The surface this nanobody covers runs from a helical patch, across a pair of strands, to a stretch of loops edged with aromatic and acidic side chains. It belongs to a bacterial SET domain-containing protein-lysine N-methyltransferase. Every structure and binding outcome here comes from computational prediction, and none from measurement.

The target sequence is: MKRVTVKVSKIQGKGVYALENIKKGEIVLEINDSHAVKDPSKLTKYQHEYECDYLADGKIVLMQPPERHINHSCDSSTYVKTIEGKRKVFAMKDIKKGDEITYDYSINGYNDGTFDCHCGSKNCRGVYQGNFFKLPKDLQIRYLPYLDNWFVKEHENEIDRLTRKH

The starting nanobody is: QVQLVESGGGLVQAGGSLRLSCAASGSISSFRMLGWYRQAPGKQRELVAVIVNGKNTYYADSVEGRSTISSDNAKNTVYLQLSSLKPEDTAVYYCNAKNFGPRGRGEGDDYWGQGTQVTVSS

Here is the predicted structure of the unmutated complex.
Amino acid sequence: MKRVTVKVSKIQGKGVYALENIKKGEIVLEINDSHAVKDPSKLTKYQHEYECDYLADGKIVLMQPPERHINHSCDSSTYVKTIEGKRKVFAMKDIKKGDEITYDYSINGYNDGTFDCHCGSKNCRGVYQGNFFKLPKDLQIRYLPYLDNWFVKEHENEIDRLTRKH
Amino acid sequence: QVQLVESGGGLVQAGGSLRLSCAASGSISSFRMLGWYRQAPGKQRELVAVIVNGKNTYYADSVEGRSTISSDNAKNTVYLQLSSLKPEDTAVYYCNAKNFGPRGRGEGDDYWGQGTQVTVSS
Repeated sequence: MKRVTVKVSKIQGKGVYALENIKKGEIVLEINDSHAVKDPSKLTKYQHEYECDYLADGKIVLMQPPERHINHSCDSSTYVKTIEGKRKVFAMKDIKKGDEITYDYSINGYNDGTFDCHCGSKNCRGVYQGNFFKLPKDLQIRYLPYLDNWFVKEHENEIDRLTRKH
Repeated sequence: QVQLVESGGGLVQAGGSLRLSCAASGSISSFRMLGWYRQAPGKQRELVAVIVNGKNTYYADSVEGRSTISSDNAKNTVYLQLSSLKPEDTAVYYCNAKNFGPRGRGEGDDYWGQGTQVTVSS
């Protein structure tokens, strides 16, 4: 049984919404990364920008519903971790039936761009930052438990400096 | 505001080899995709090779098996090695460095060099 559905979002375009109450720490969904792009030269600019995800190992995949519709929020409800080679979306806090499922795109972000943020959260940063290490330091520290293991391993030096100086 | 400057182009005989270089004015390690494209007269610009997150490489069918893309983060330089060159490889070759707005939101970075001419004679 699905725990989520896709609907028109109050944040942007389509969004993902909870069909039931979800407790902190529970799996909300598993991300489907099985649609590998074999030949990126056949992708349009639109497909590169809007329909692809660029995985840690350098693979390009076509994002699948429902997870492709998960919007950014500065006061997010979920985070992503890789468990046994599969990316899973976990509840960061209790989520009520009918709530929009969001995550902070800055978590595990390094080479992403930026955009003006209109997520509507009380503590909205105004601008989404695509590099985790350019977030305010106190936020970087609060987000440490939610970083994926690959991100921690790849950025050990930056994370070590962050924890030593605070 | 990263500038990309290509070099290493020129005239080469068929069957020969070239190494193209792309020097960046800033860090290349912060870009999601680094690539080489080419445009022959009267044709659309096409992908030649791309390296994603510095780890996985993709090649156009027309150059697979006879090209190698690589990067040197210390020198902020991207390379394209071409071998077994054919007259149909004649084109202006462009270096590209890209980031994307996540899920298509906002602006990504998309920087292009001025291009370097490669001419392959028979």

Numbering is sequential along each chain, not by an antibody scheme. Initially, the binder's CDR2 lies along target Y54 to I60, CDR1 meets Y54 and D112, and CDR3 stretches from target H48 and E49 to F115 and Y128. Each trial edits the incumbent, the best design so far, and is compared with it. Edited positions always belong to the binder.

The first trial assesses G106->D, and its predicted binding is far weaker than the incumbent's. This CDR3 glycine only grazes target T114 and F115, yet the variant has no reliable bound structure. Aspartate's charge may be unwelcome beside an acidic surface, though the contacts do not settle the cause.

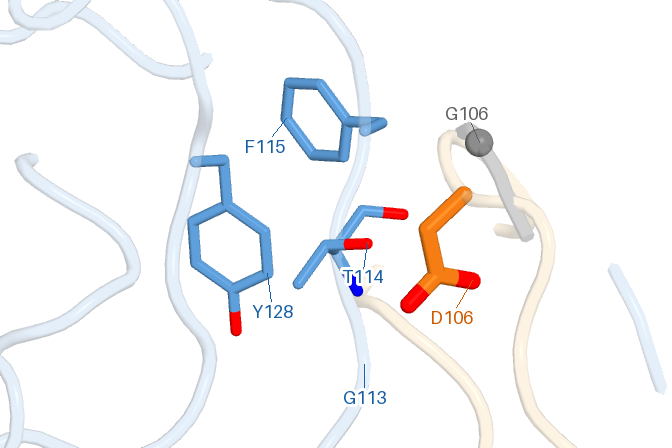
G106->D is shown with the old residue in gray, the new side chain in orange, and target G113, T114, F115 and Y128 in blue. These views use one predicted model apiece and draw its polar contacts as dashes; the text follows the consensus of the predictions, so the two can differ.

Together, K55->Y and Y58->F push predicted binding sharply downward. In CDR2, K55 forms a salt bridge with target E154, while Y58 rests on target P40 and I60 and hydrogen-bonds to the I60 backbone. The edits remove a charge and a hydroxyl. Either could matter, and the variant cannot be placed with confidence.

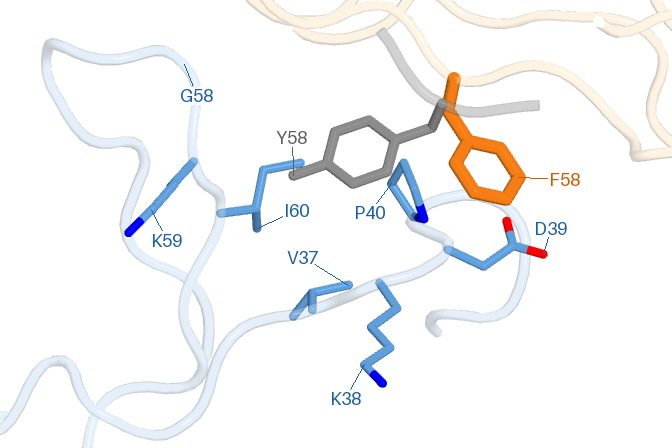
Y58->F is shown near target D39, P40 and I60.

Next come F31->L and R103->T, predicted to be looser than the incumbent. Position 31 in CDR1 makes no lasting contact either way. In CDR3, R103 reaches target M63 and Y105 and hydrogen-bonds to target Y103. Threonine keeps Y105 and finds F115 but gives up the others, perhaps for lack of reach. Binder Y58 also loses hold of target I60.

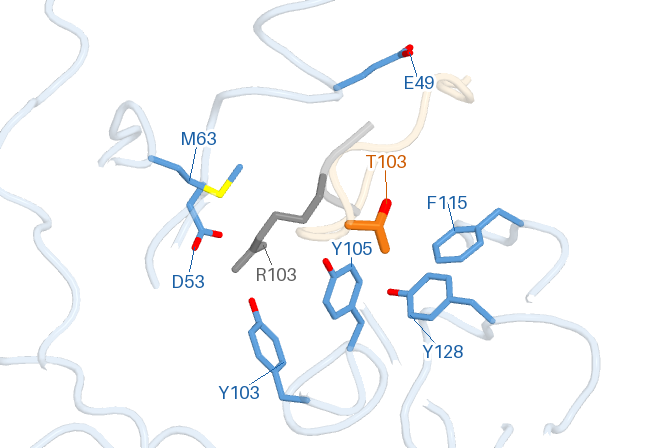
R103->T is shown near target M63, Y103, Y105 and F115.

What N99->R with R103->E produces is much weaker predicted binding, with no dependable pose. N99 in CDR3 normally hydrogen-bonds to the backbone of target N111, where arginine may be too bulky. Glutamate at 103 reverses a charge near target D53 and E67, so repulsion is another possibility.

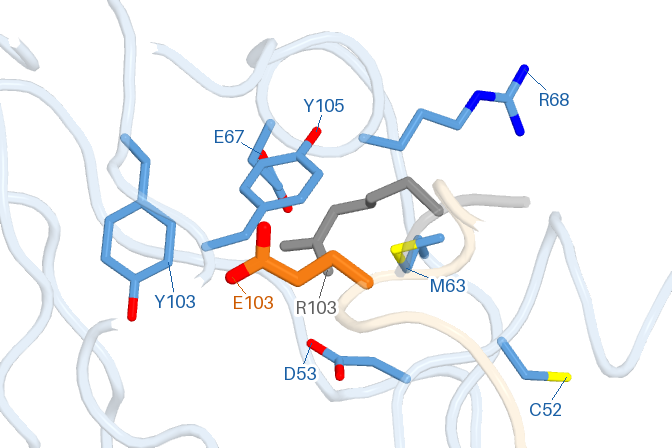
R103->E is shown near target D53, M63, E67 and Y103.

With Y58->D and R103->G, predicted binding goes down steeply. The ring that covers target P40 and I60 becomes a small acid near target D39, and glycine leaves no side chain to reach M63. No trustworthy complex emerges to separate these effects.

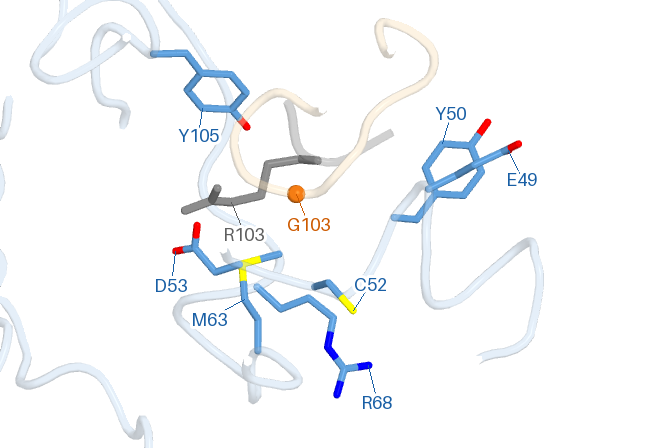
R103->G is shown near target D53, M63 and Y105.

Applied to this binder, K55->R and F100->Q are predicted to be highly detrimental. Position 55 stays positive, but CDR3 loses the ring that lies against target H48, E49 and Y54. Flexible, polar glutamine may fill that space poorly, although the pose is too uncertain to check.

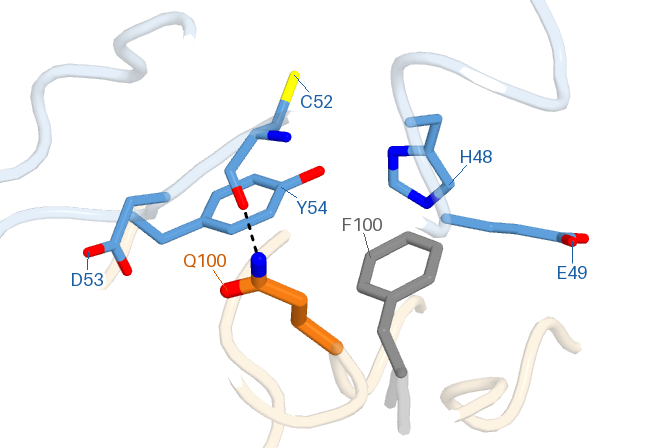
F100->Q is shown near target H48, E49 and Y54.

For the variant carrying Y58->H and R105->V, computed binding is weaker than the incumbent's. Histidine keeps target P40 and hydrogen-bonds to D39, but leaves I60. In CDR3, valine sits against target Y105 and F115, giving up arginine's contact with Q12 and hydrogen bond to N71. The new contacts apparently do not repay the lost ones.

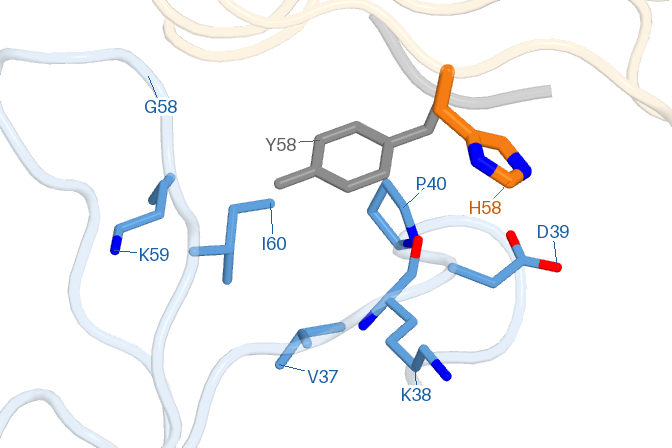
Y58->H is shown near target D39, P40 and I60.

Combining S30->G with Y58->N moves predicted binding downward and leaves the pose uncertain. S30 in CDR1 merely brushes target N111, whereas Y58 has substantial contacts with target P40 and I60. That makes position 58 the likelier suspect, though a paired edit cannot prove it.

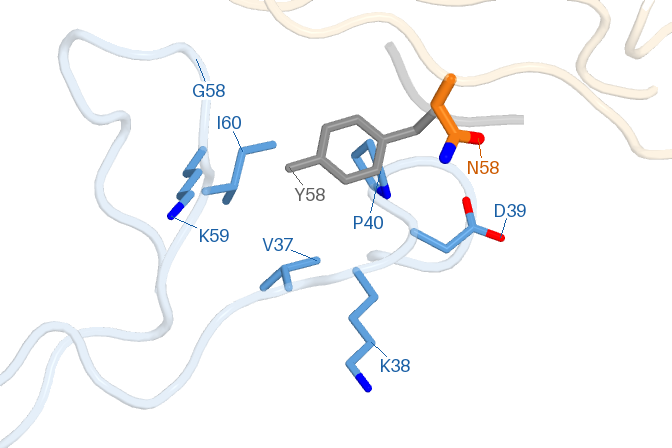
Y58->N is shown near target P40, G58 and I60.

The pair S29->E and V52->Y is expected to bind far more loosely. S29 in CDR1 hardly meets target Y110, but V52 in CDR2 nestles among target Y54, G58 and I60. Tyrosine may overfill that space, though there is no credible structure to confirm a clash.

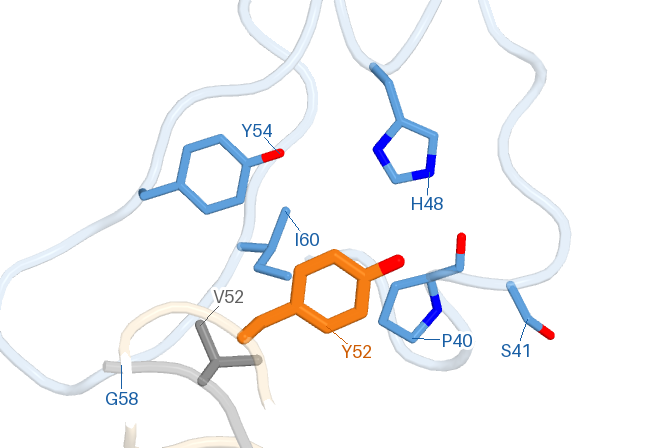
V52->Y is shown near target Y54, G58 and I60.

On its own, Y58->N produces much weaker predicted binding and no settled pose. This isolates position 58. Asparagine can form hydrogen bonds, but probably lacks the reach and broad face that let tyrosine both cover target P40 and I60 and bond to the backbone. Oddly, the drop is milder with S30->G present, which the contacts do not explain.

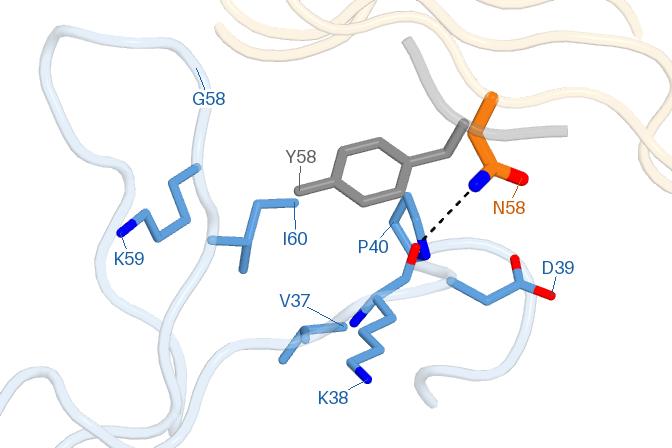
Y58->N alone is shown near target D39, P40 and I60.

Under Y58->V and R103->M, predicted binding falls a long way, and the placement is unreliable. Both replacements are hydrophobic, but neither can reproduce the side-chain hydrogen bonding available to tyrosine and arginine. Nonpolar contact alone seems insufficient at one or both sites.

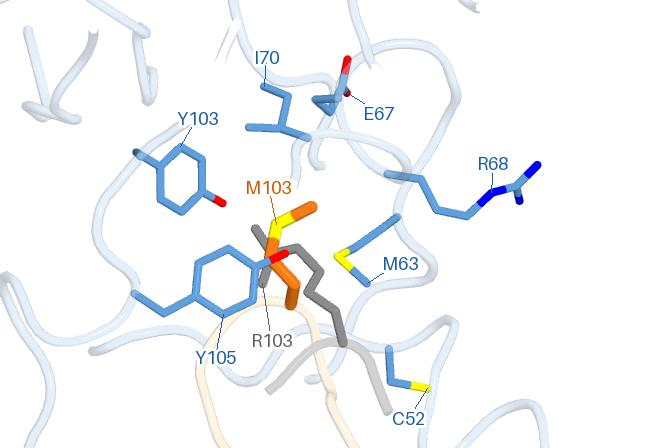
R103->M is shown near target M63, Y103 and Y105.

Applied together, S30->G and G106->T are predicted to be roughly neutral. Position 30 still only skims the target loop around N111, and the light touch at 106 shifts from target T114 and F115 to E49. A few contacts elsewhere lapse, and the incumbent stays. Glycine is evidently not essential at 106, so the earlier trouble more likely reflects aspartate itself.

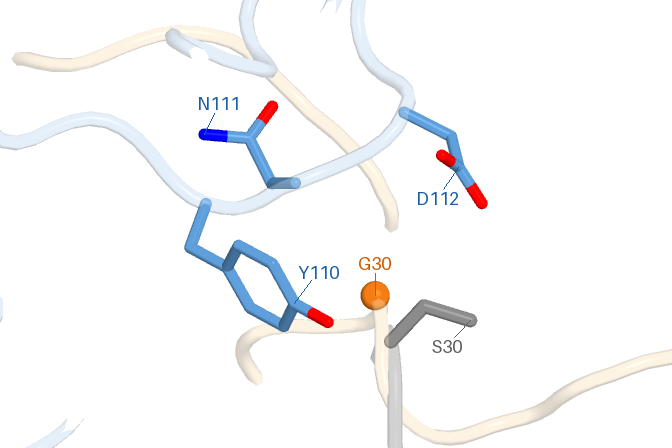
S30->G is shown near target Y110, N111 and D112.

The variant with K55->E and R103->P has far weaker computed binding than the incumbent, and no convincing pose. Glutamate puts like charge where lysine pairs with target E154. Proline removes arginine's reach toward target M63 and Y103 and constrains the CDR3 backbone. Either could account for the loss.

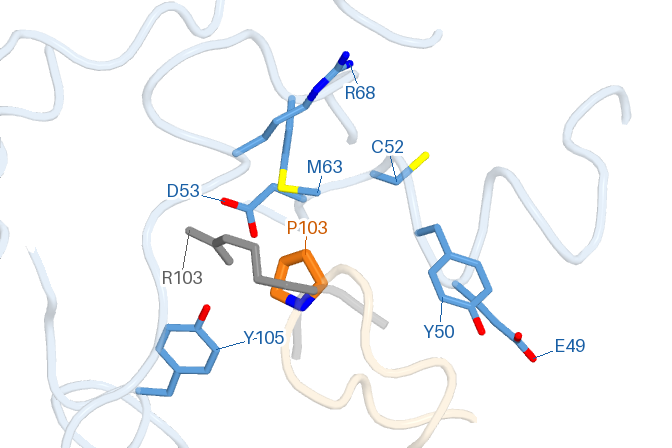
R103->P is shown near target D53, M63 and Y105.

By itself, K55->R pushes predicted binding downward. Arginine retains the salt bridge with target E154 but loses lysine's contact with D57 and hydrogen bond to the A56 backbone. Binder R32 and V52 also lose contacts with target Y54, so shape seems to matter alongside charge. The larger fall when F100->Q accompanies this edit suggests that F100 contributes too.

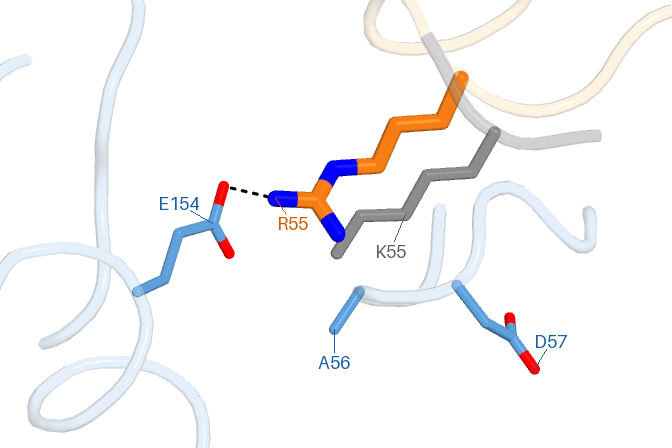
K55->R is shown near target A56, D57 and E154.

Now take R32->Q and D109->Y, predicted to be tighter than the incumbent. In CDR1, glutamine still rests on target Y54 but surrenders arginine's hydrogen bond to its backbone and the salt bridge with D112. In CDR3, D109 has no steady partner, whereas tyrosine lies against target D112 and hydrogen-bonds to its backbone. Binder N53 picks up a bond to the Y54 backbone, while K55 and R105 each shed a hydrogen bond. Replacing an acid near an acidic loop plausibly helps, though neither edit is isolated. Both carry forward into the new incumbent.

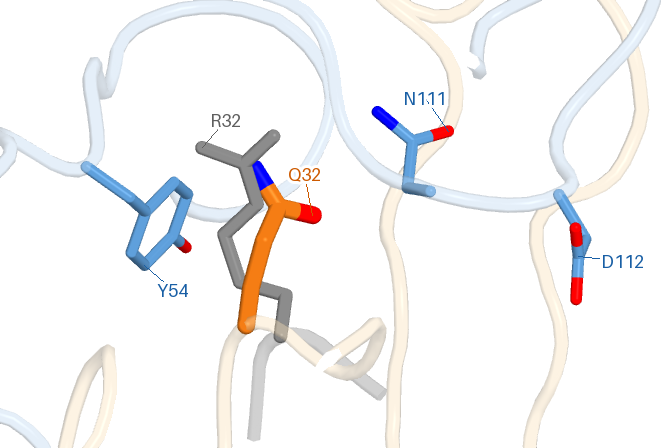
R32->Q is shown near target Y54, N111 and D112.

What G101->Y with E107->Y produces is tighter predicted binding. In the incumbent these CDR3 residues scarcely reach target E49 and T114, respectively. Y101 now spreads over target G113, T114, F115 and Y128 and hydrogen-bonds to the T114 backbone, while Y107 leans on E49. The rings probably fill underused space, outweighing losses such as binder Q32's contact with target Y54. Credit belongs to the pair, and both edits are kept.

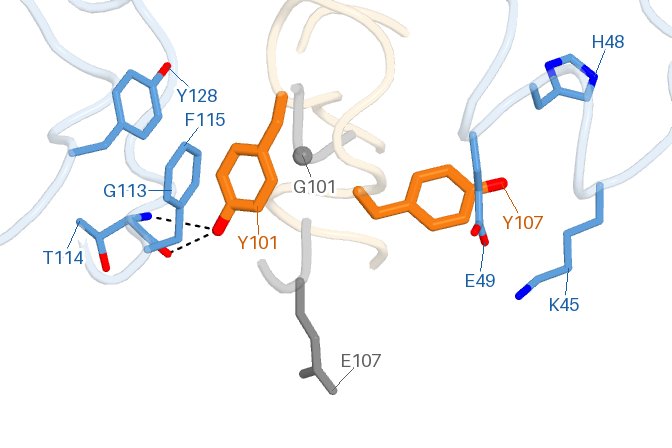
G101->Y and E107->Y are shown near target E49, T114, F115 and Y128.

With N56->R, predicted binding goes up. This CDR2 asparagine touches target G58 and hydrogen-bonds to its backbone. Arginine gives up that bond but extends along G58 and K59, and binder F100 regains contact with target E49. Since K59 is also positive, a gain from the long side chain's packing is more plausible than direct charge pairing. The edit is kept.

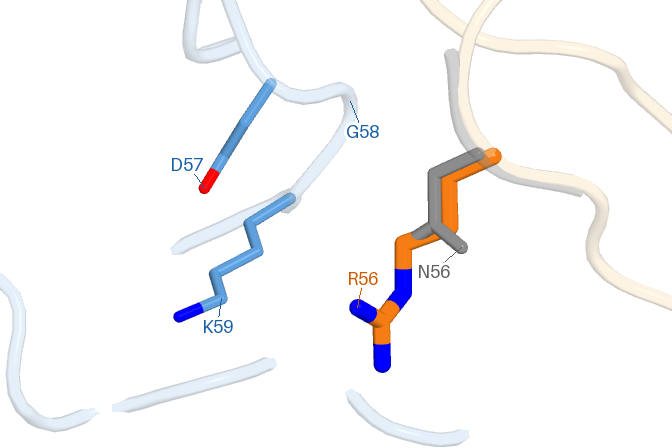
N56->R is shown near target D57, G58 and K59.

The best design overall carries R32->Q, N56->R, G101->Y, E107->Y and D109->Y. It has a confidently modelled interface and is predicted to bind far better than the start.

Its sequence is: QVQLVESGGGLVQAGGSLRLSCAASGSISSFQMLGWYRQAPGKQRELVAVIVNGKRTYYADSVEGRSTISSDNAKNTVYLQLSSLKPEDTAVYYCNAKNFYPRGRGYGYDYWGQGTQVTVSS

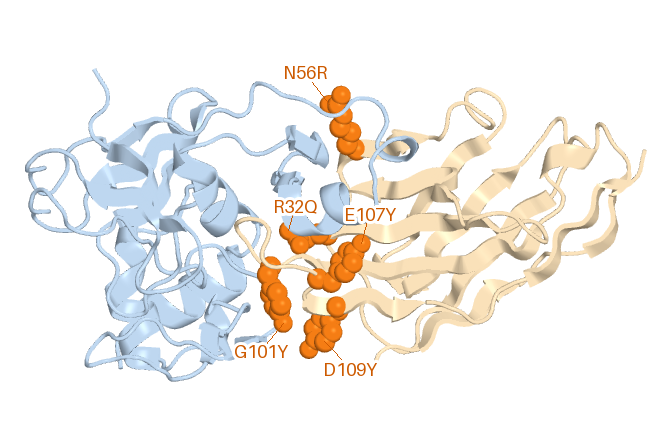
The final complex is shown with the target in pale blue, the binder in pale orange and the changed side chains as orange spheres.

For this target, the predictions favor a CDR2 fitted closely to the strands: tyrosine at 58 over target P40 and I60, lysine at 55 facing E154, and arginine at 56 along G58 and K59. Compact V52 and backbone-bonding N53 complete that fit.

In CDR3 they favor aromatic rings, with F100 against target H48, E49 and Y54, Y101 over F115 and Y128, Y107 at E49 and Y109 at D112. Long, hydrogen-bonding arginines appear to suit 103 and 105. In the final model, R103 forms a salt bridge with target D53, and R105 bonds to target N71 and Y105. Much of this evidence comes from paired edits.

The predictions argue most directly against asparagine at 58, arginine at 55 and aspartate at 106. More tentatively, avoid other replacements of Y58 or R103, extra bulk at 52 or 99, and new negative charges facing this surface.